User: The target is a tail fiber assembly protein from Morganellaceae: MKYFKNNLHEVFAYESDGSQDAFIEDNLIEITEKEALKITNPQLSKTQLIGIADSQKAHFLIEASDKMAPYQDAVDLGIATDKELAQLNAWKQYRVDLNRIDIATAPDIAWPEKPE
The starting design is a 91-residue minibinder: SKEELKELIVEVAKEVIRDDENLSPELAEIIIDFIEENVDDFILLLDFDPEPSKKFVEALREELRKHHRVMSETGALFLLQRIVVKVNKEQ

Modelled complex:
Amino acid sequence: MKYFKNNLHEVFAYESDGSQDAFIEDNLIEITEKEALKITNPQLSKTQLIGIADSQKAHFLIEASDKMAPYQDAVDLGIATDKELAQLNAWKQYRVDLNRIDIATAPDIAWPEKPE
Amino acid sequence: SKEELKELIVEVAKEVIRDDENLSPELAEIIIDFIEENVDDFILLLDFDPEPSKKFVEALREELRKHHRVMSETGALFLLQRIVVKVNKEQ
């Protein structure tokens, strides 16, 4: 691939073999692959990364609570099977692990594995 | 309903993408059209599962290449995650 940019710092890519040269607008500036990758990989701020992680954590917590609810009902009624109790305990452990996640370490977060 | 969820996804995608100062209007519309055409696959992203997200990112980047546009894997992933976050909030 060969790479170009415009005056708005948008990056365009064309085949190196000349087959697409008719599509390359005259006002484009040829750049290296290294420059192209630098432009197309903008850094999100730490605040933006934490915001995404916070929403992921909130979603996982809601999902865990929804999965637990029927198992908790069975336990509360004293009719839970051994399988239902094991599932409840697995989801409880997952939720404990989630609540211990420090979202300030975003994007380098090791999310706990969901129970089966 | 599932149809209401699809409409919400497209509405939110338009809002997020068109308001992004780093995306030209032309690039924004290419991405919006792709999401609209593939909204059934976008639904799979709402649970933040890594495999559906990776597949959708790869498909989006392939579509952008057909338009001679480039977006990094990380940039595409974060744009999609911003949309997912907002859809899940409004759902």
């Amino acid at each position: 691939m060969k790479y170009f940019k415009n005056n708005l710092h948008e990056v365009f890519a064309y085949e190196s073999d000349g087959s697409q040269d008719a599509f390359i607008e005259d006002n484009l500036i040829e750049i290296t692959e290294k420059e192209a990758l630098k432009i197309t990989n903008p850094q999100l701020s730490k605040t933006q990364l934490i915001g995404i992680a916070d929403s992921q954590k909130a979603h996982f917590l809601i999902e865990a609570s929804d999965k637990m609810a029927p198992y908790q009902d069975a336990v509360d009624l004293g009719i839970a099977t051994d399988k239902e109790l094991a599932q409840l305990n697995a989801w409880k452990q997952y939720r404990v692990d989630l609540n211990r996640i420090d979202i300030a370490t975003a994007p380098d977060i090791a999310w706990p594995e969901k129970p089966e | 309903s599932k149809e209401e969820l699809k409409e919400l996804i497209v509405e939110v995608a338009k809002e997020v993408i068109r308001d992004d100062e780093n995306l030209s209007p032309e690039l924004a519309e290419i991405i919006i059209d792709f999401i609209e055409e593939n909204v059934d696959d976008f639904i799979l992203l709402l649970d933040f599962d890594p495999e559906p997200s990776k597949k959708f990112v790869e498909a989006l980047r392939e579509e952008l290449r057909k338009h001679h546009r480039v977006m990094s894997e990380t940039g595409a992933l974060f744009l999609l995650q911003r949309i997912v976050v907002k859809v899940n909030k409004e759902q």
Where do they meet?

Reply: Binder loop 68–72 lies along the target's V11–Y14 strand and its T40 and N41. Binder F48 rests on target Q56, H59 and F60, while binder helix 4 covers target L44, L49, I52 and S55. All structures and binding effects here are computed predictions, not measurements.

User: Does L27G+F48Y+T74V do anything to binding at all?

Reply: Yes, it is predicted to weaken it greatly. Binder L27 and T74 only graze the target, whereas F48 sits against target Q56, H59 and F60. Tyrosine's hydroxyl may fit poorly there, but the mutant has no reliable pose, and any of the replacements could be responsible.

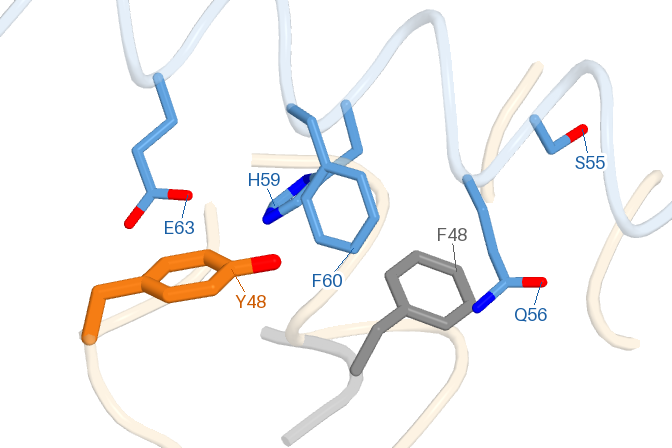
F48Y overlaid on the earlier pose near target Q56, H59 and F60, with the old side chain gray, the new one orange and target residues blue. Dashes in these pictures mark polar contacts in a single prediction; the text goes by what most predictions agree on, which may be fewer bonds.

User: Is the S24Y+L46V+F48R mutant worse at binding than the running best?

Reply: Yes, it is predicted to be far worse, with no dependable placement on the target. The replacements remove the serine that hydrogen-bonds to target E10, shorten a leucine skimming target H59, and swap the F48 ring for a flexible, charged chain. Their effects cannot be separated.

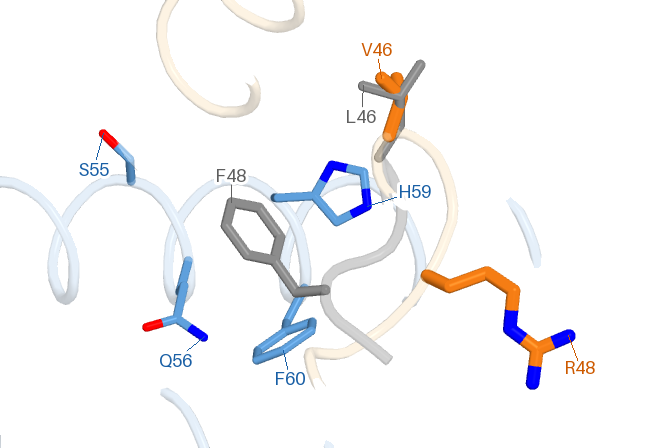
F48R and L46V overlaid on the earlier pose beside target S55, Q56, H59 and F60.

User: Is binding worse or better with S24D+Q81L+V85A?

Reply: Better, by prediction, so this becomes the running best. Binder L81 meets target I52 as glutamine did, but with a nonpolar surface, and binder R82 now reaches I52 too. The smaller A85 eases away from target S55. D24 trades a hydrogen bond to target E10 for contact between like charges, which looks unfavorable. No single replacement can take the credit.

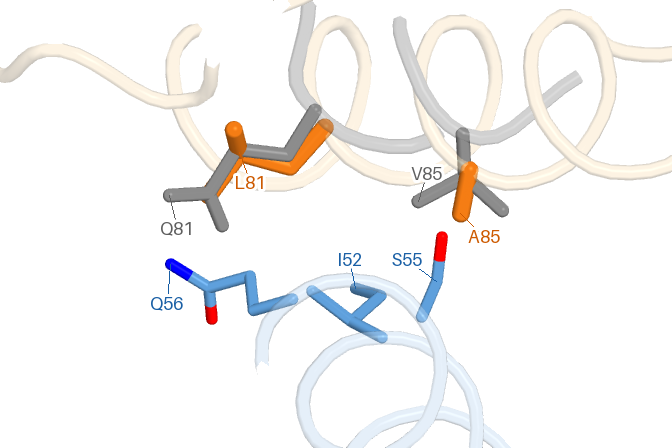
V85A and Q81L beside target I52, S55 and Q56.

User: Is D47G likely to be harmful to binding?

Reply: Yes, likely very harmful: the prediction no longer settles on a pose. In the running best, binder D47 leans on target H59 and hydrogen-bonds to it. Glycine removes the side chain and may also loosen the loop that presents F48.

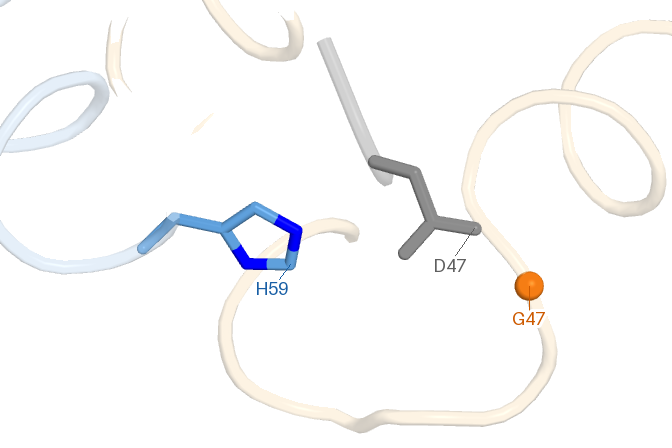
D47G overlaid on the earlier pose next to target H59.

User: Give me a call on R65H+F78L+L81V: keep, cut, or indifferent?

Reply: Cut; predicted binding worsens. Binder H65 and V81 still touch target M1 and I52, respectively. L78 keeps target L44 and L49 but exchanges P107 for P42, and binder F48 loses target S55. The ring at 78 may offer useful reach, though this mutant doesn't isolate it.

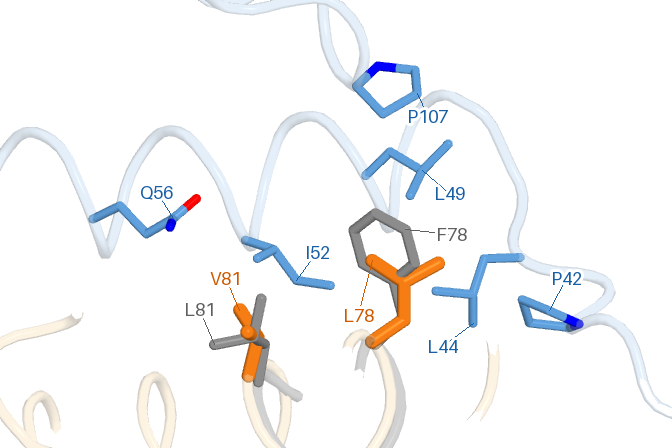
F78L and L81V among target P42, L44, L49, I52 and P107.

User: Say whether G75E hurts or helps binding.

Reply: It hurts, according to the prediction. Binder G75, in helix 4, only brushes target N41 and P42. Glutamate presses on P42, and binder F78 loses target P107. A larger, charged side chain may be awkward against proline and nudge the helix.

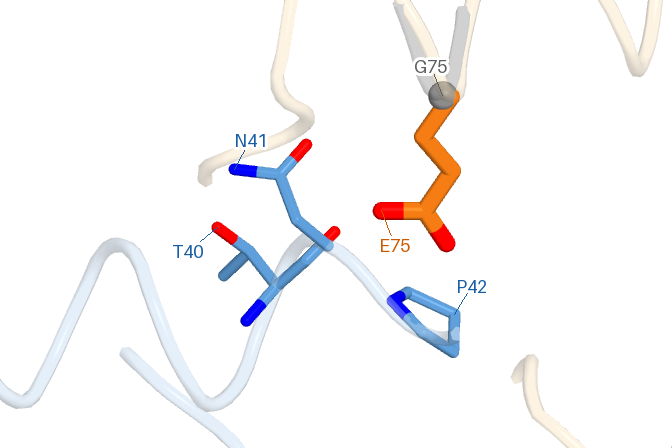
G75E facing target T40, N41 and P42.

User: Does D49F+V70I+L81M do anything to binding?

Reply: Yes, predicted binding weakens sharply, and no trustworthy pose remains. Phenylalanine cannot make binder D49's salt bridge to target K114, and isoleucine adds bulk where V70 meets target Y3 and V11. Methionine replaces a leucine lying on target I52. Which matters most is unresolved.

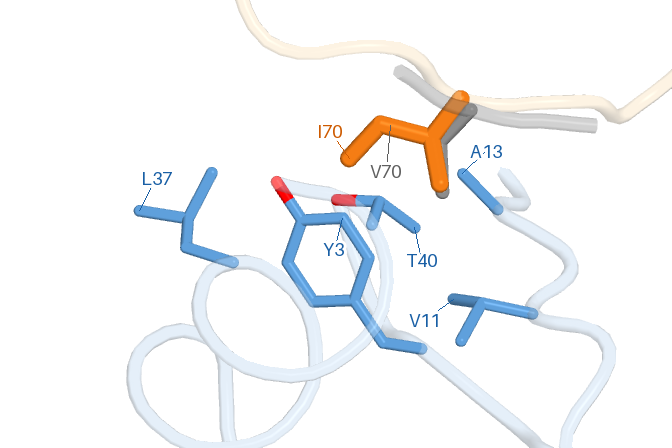
V70I near target Y3, V11, A13 and T40.

User: Is N22A+F48L+R69K worse at binding than the running best?

Reply: Yes, far worse in the prediction, which cannot place it with confidence. Binder N22 hardly reaches target Q43, but R69 lies on target F12, and F48 spans target S55, Q56, H59 and F60. Leucine and lysine lack the flat groups of the residues they replace, which might matter at either spot.

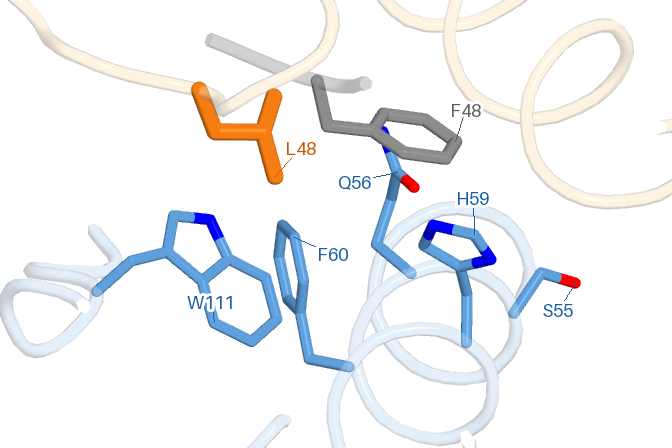
F48L near target S55, Q56, H59, F60 and W111.

User: Is binding worse or better with R65A?

Reply: Neither; predicted binding is about unchanged, and R65 stays. Alanine gives up the arginine's contact with target M1, and binder F78 slips off target P107. Both contacts seem dispensable, so losing P107 probably doesn't explain the earlier setbacks by itself.

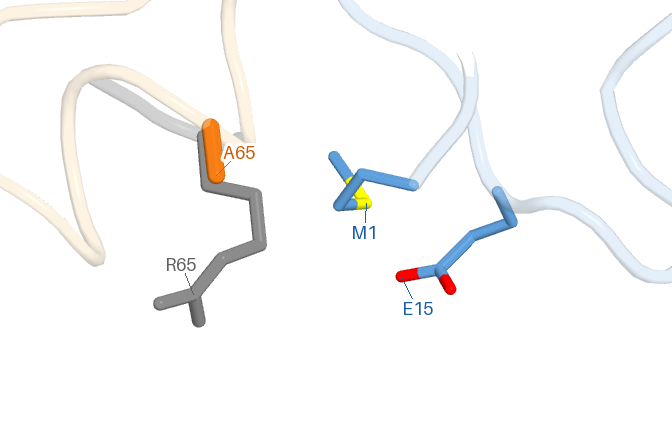
R65A near target M1 and E15.

User: Is N22H+H68M+V70N likely to be harmful?

Reply: Yes, likely very harmful, with no convincing modelled pose. Binder N22 is marginal here, but H68 hydrogen-bonds to the backbone of target A13 and rests on Y14. Methionine lacks histidine's ring and hydrogen-bonding groups, while N70 puts a polar amide where valine meets target Y3 and V11. Either could disturb this loop.

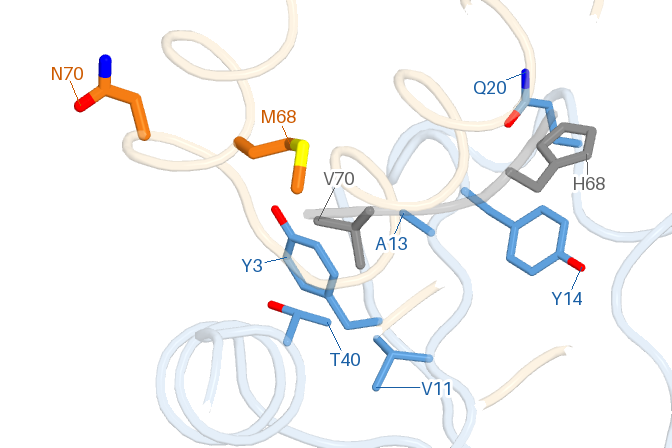
V70N and H68M overlaid on the earlier pose near target Y3, V11, A13 and Y14.

User: What's the call on R82L: keep, cut, or indifferent?

Reply: Keep; predicted binding improves greatly, making this the running best. Binder R82 already touches target L44 and I52; leucine holds both and adds Q48. This greasy patch plausibly prefers a compact hydrocarbon to a charge.

The interface also shifts. Binder D20 gains target P42, and D20 and N22 hydrogen-bond to the backbone of target Q43 and N41, respectively. Binder V70 loses target V11, F78 loses target L44, and D47 keeps its backbone hydrogen bond to target H59 while its side-chain one goes.

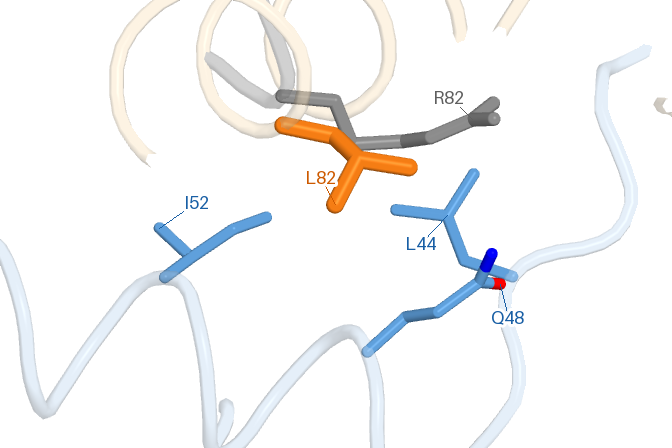
R82L beside target L44, Q48 and I52.

User: Does L46R+F48L+S72F hurt or help?

Reply: It hurts predicted binding badly. Binder R46 stays peripheral, and L48 loses target S55. F72 spreads onto target Y3, E33, A36 and T40 but gives up serine's side-chain hydrogen bond to N41. The salt bridge from binder D49 to target K114 also goes, as does binder H68's side-chain bond to target A13. Wider contact at 72 doesn't rescue the combination.

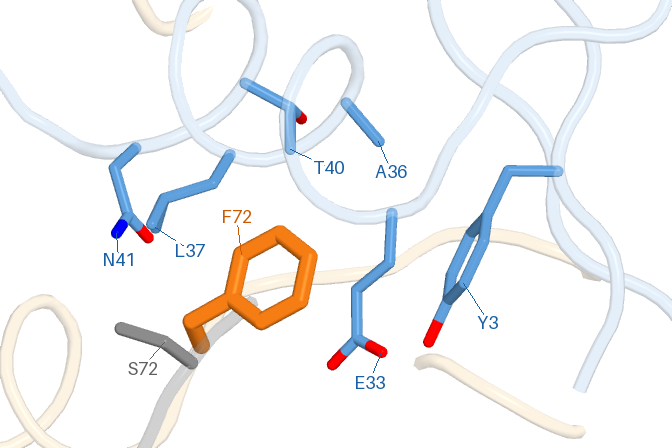
S72F among target Y3, E33, A36, L37, T40 and N41.

User: Does E21K+L79M+L81M do anything to binding at all?

Reply: Not really; it is predicted to be neutral and isn't carried forward. Binder position 21 only skims target Q43 with either charge. The methionines keep the leucines' contacts, 79 with target P42 and 81 with I52, suggesting that similar nonpolar chains can serve there.

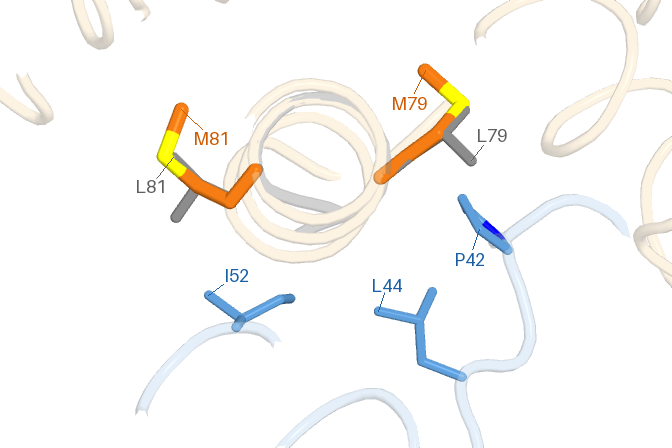
L79M and L81M near target P42, L44 and I52.

User: Is E4K+D47G+H68G worse at binding than the running best?

Reply: Yes, it is predicted to be much worse. Binder position 4 has no lasting target contact either way. The glycines retain backbone hydrogen bonds, 47 with target H59 and 68 with target A13, but the side-chain contacts with H59, A13 and Y14 vanish. Binder R69 also loses target V11 and F12. The result agrees with D47G alone, so H68G's share is uncertain.

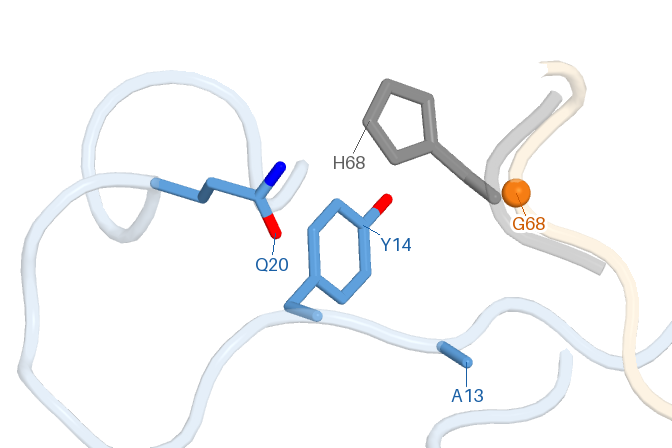
H68G near target A13, Y14 and Q20.

User: Is binding worse or better with L27M?

Reply: Neither; the prediction is about level, so L27 stays. Methionine settles on target T40, which leucine only grazes, but binder L23 loses target P42 and binder R69 loses its hydrogen bond to target V11's backbone. These shifts may offset each other.

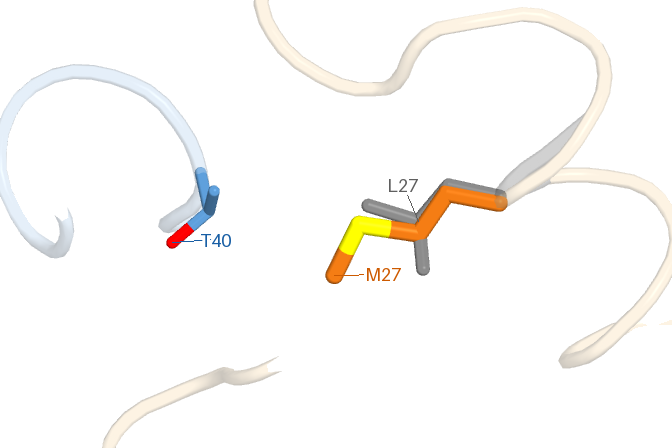
L27M next to target T40.

User: Is L81N likely to be harmful?

Reply: No, likely neutral, and the running best stands. Binder N81 still touches target I52. Binder A85 loses I52, while F78 regains target L44, M71 reaches target N41, and N22 hydrogen-bonds to target K38's backbone. With L82 present, position 81 apparently needn't be hydrophobic.

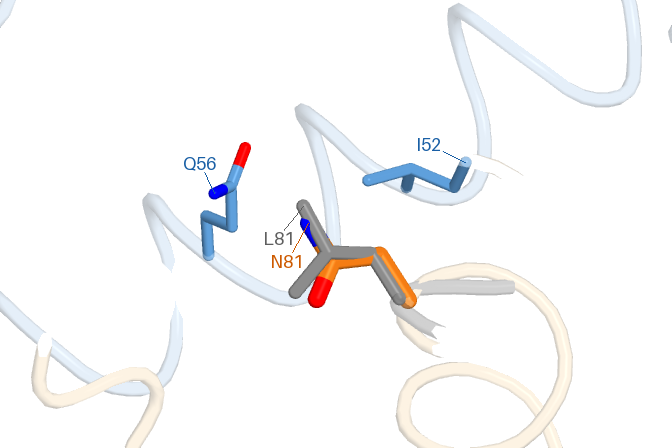
L81N beside target I52 and Q56.

User: Which design is best overall?

Reply: The one carrying S24D+Q81L+R82L+V85A, which has a confidently modelled interface and is predicted to bind far better than the start: SKEELKELIVEVAKEVIRDDENLDPELAEIIIDFIEENVDDFILLLDFDPEPSKKFVEALREELRKHHRVMSETGALFLLLLIVAKVNKEQ

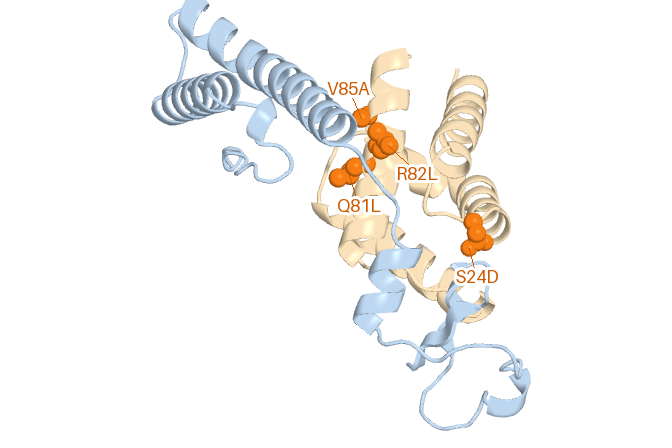
The whole final complex, with the target pale blue, the binder pale orange and side chains that differ from the start as orange spheres.

User: What does this target want from a binder?

Reply: The predictions favor a nonpolar helix face over target L44, L49 and I52. Leucine at binder 82 is the clearest gain, with F78 alongside it. Position 81 tolerates asparagine, and methionine appears acceptable at 27, 79 and 81. Position 65 can do without its arginine.

Against the target helix bearing H59 and F60, they favor D47, an aromatic F48, and an acidic D49 to pair with target K114. Along the target strand and nearby T40 and N41, they favor H68's hydrogen-bonding ring, R69 on target F12, a compact nonpolar V70 and a small polar S72. Every mutant altering these positions fares far worse, though only D47 is tested alone.

The best-supported things to avoid are glycine at 47, glutamate at 75 and a return to arginine at 82. The predictions also counsel against replacing F48, and against assuming that a bigger side chain touching more of the target will bind better.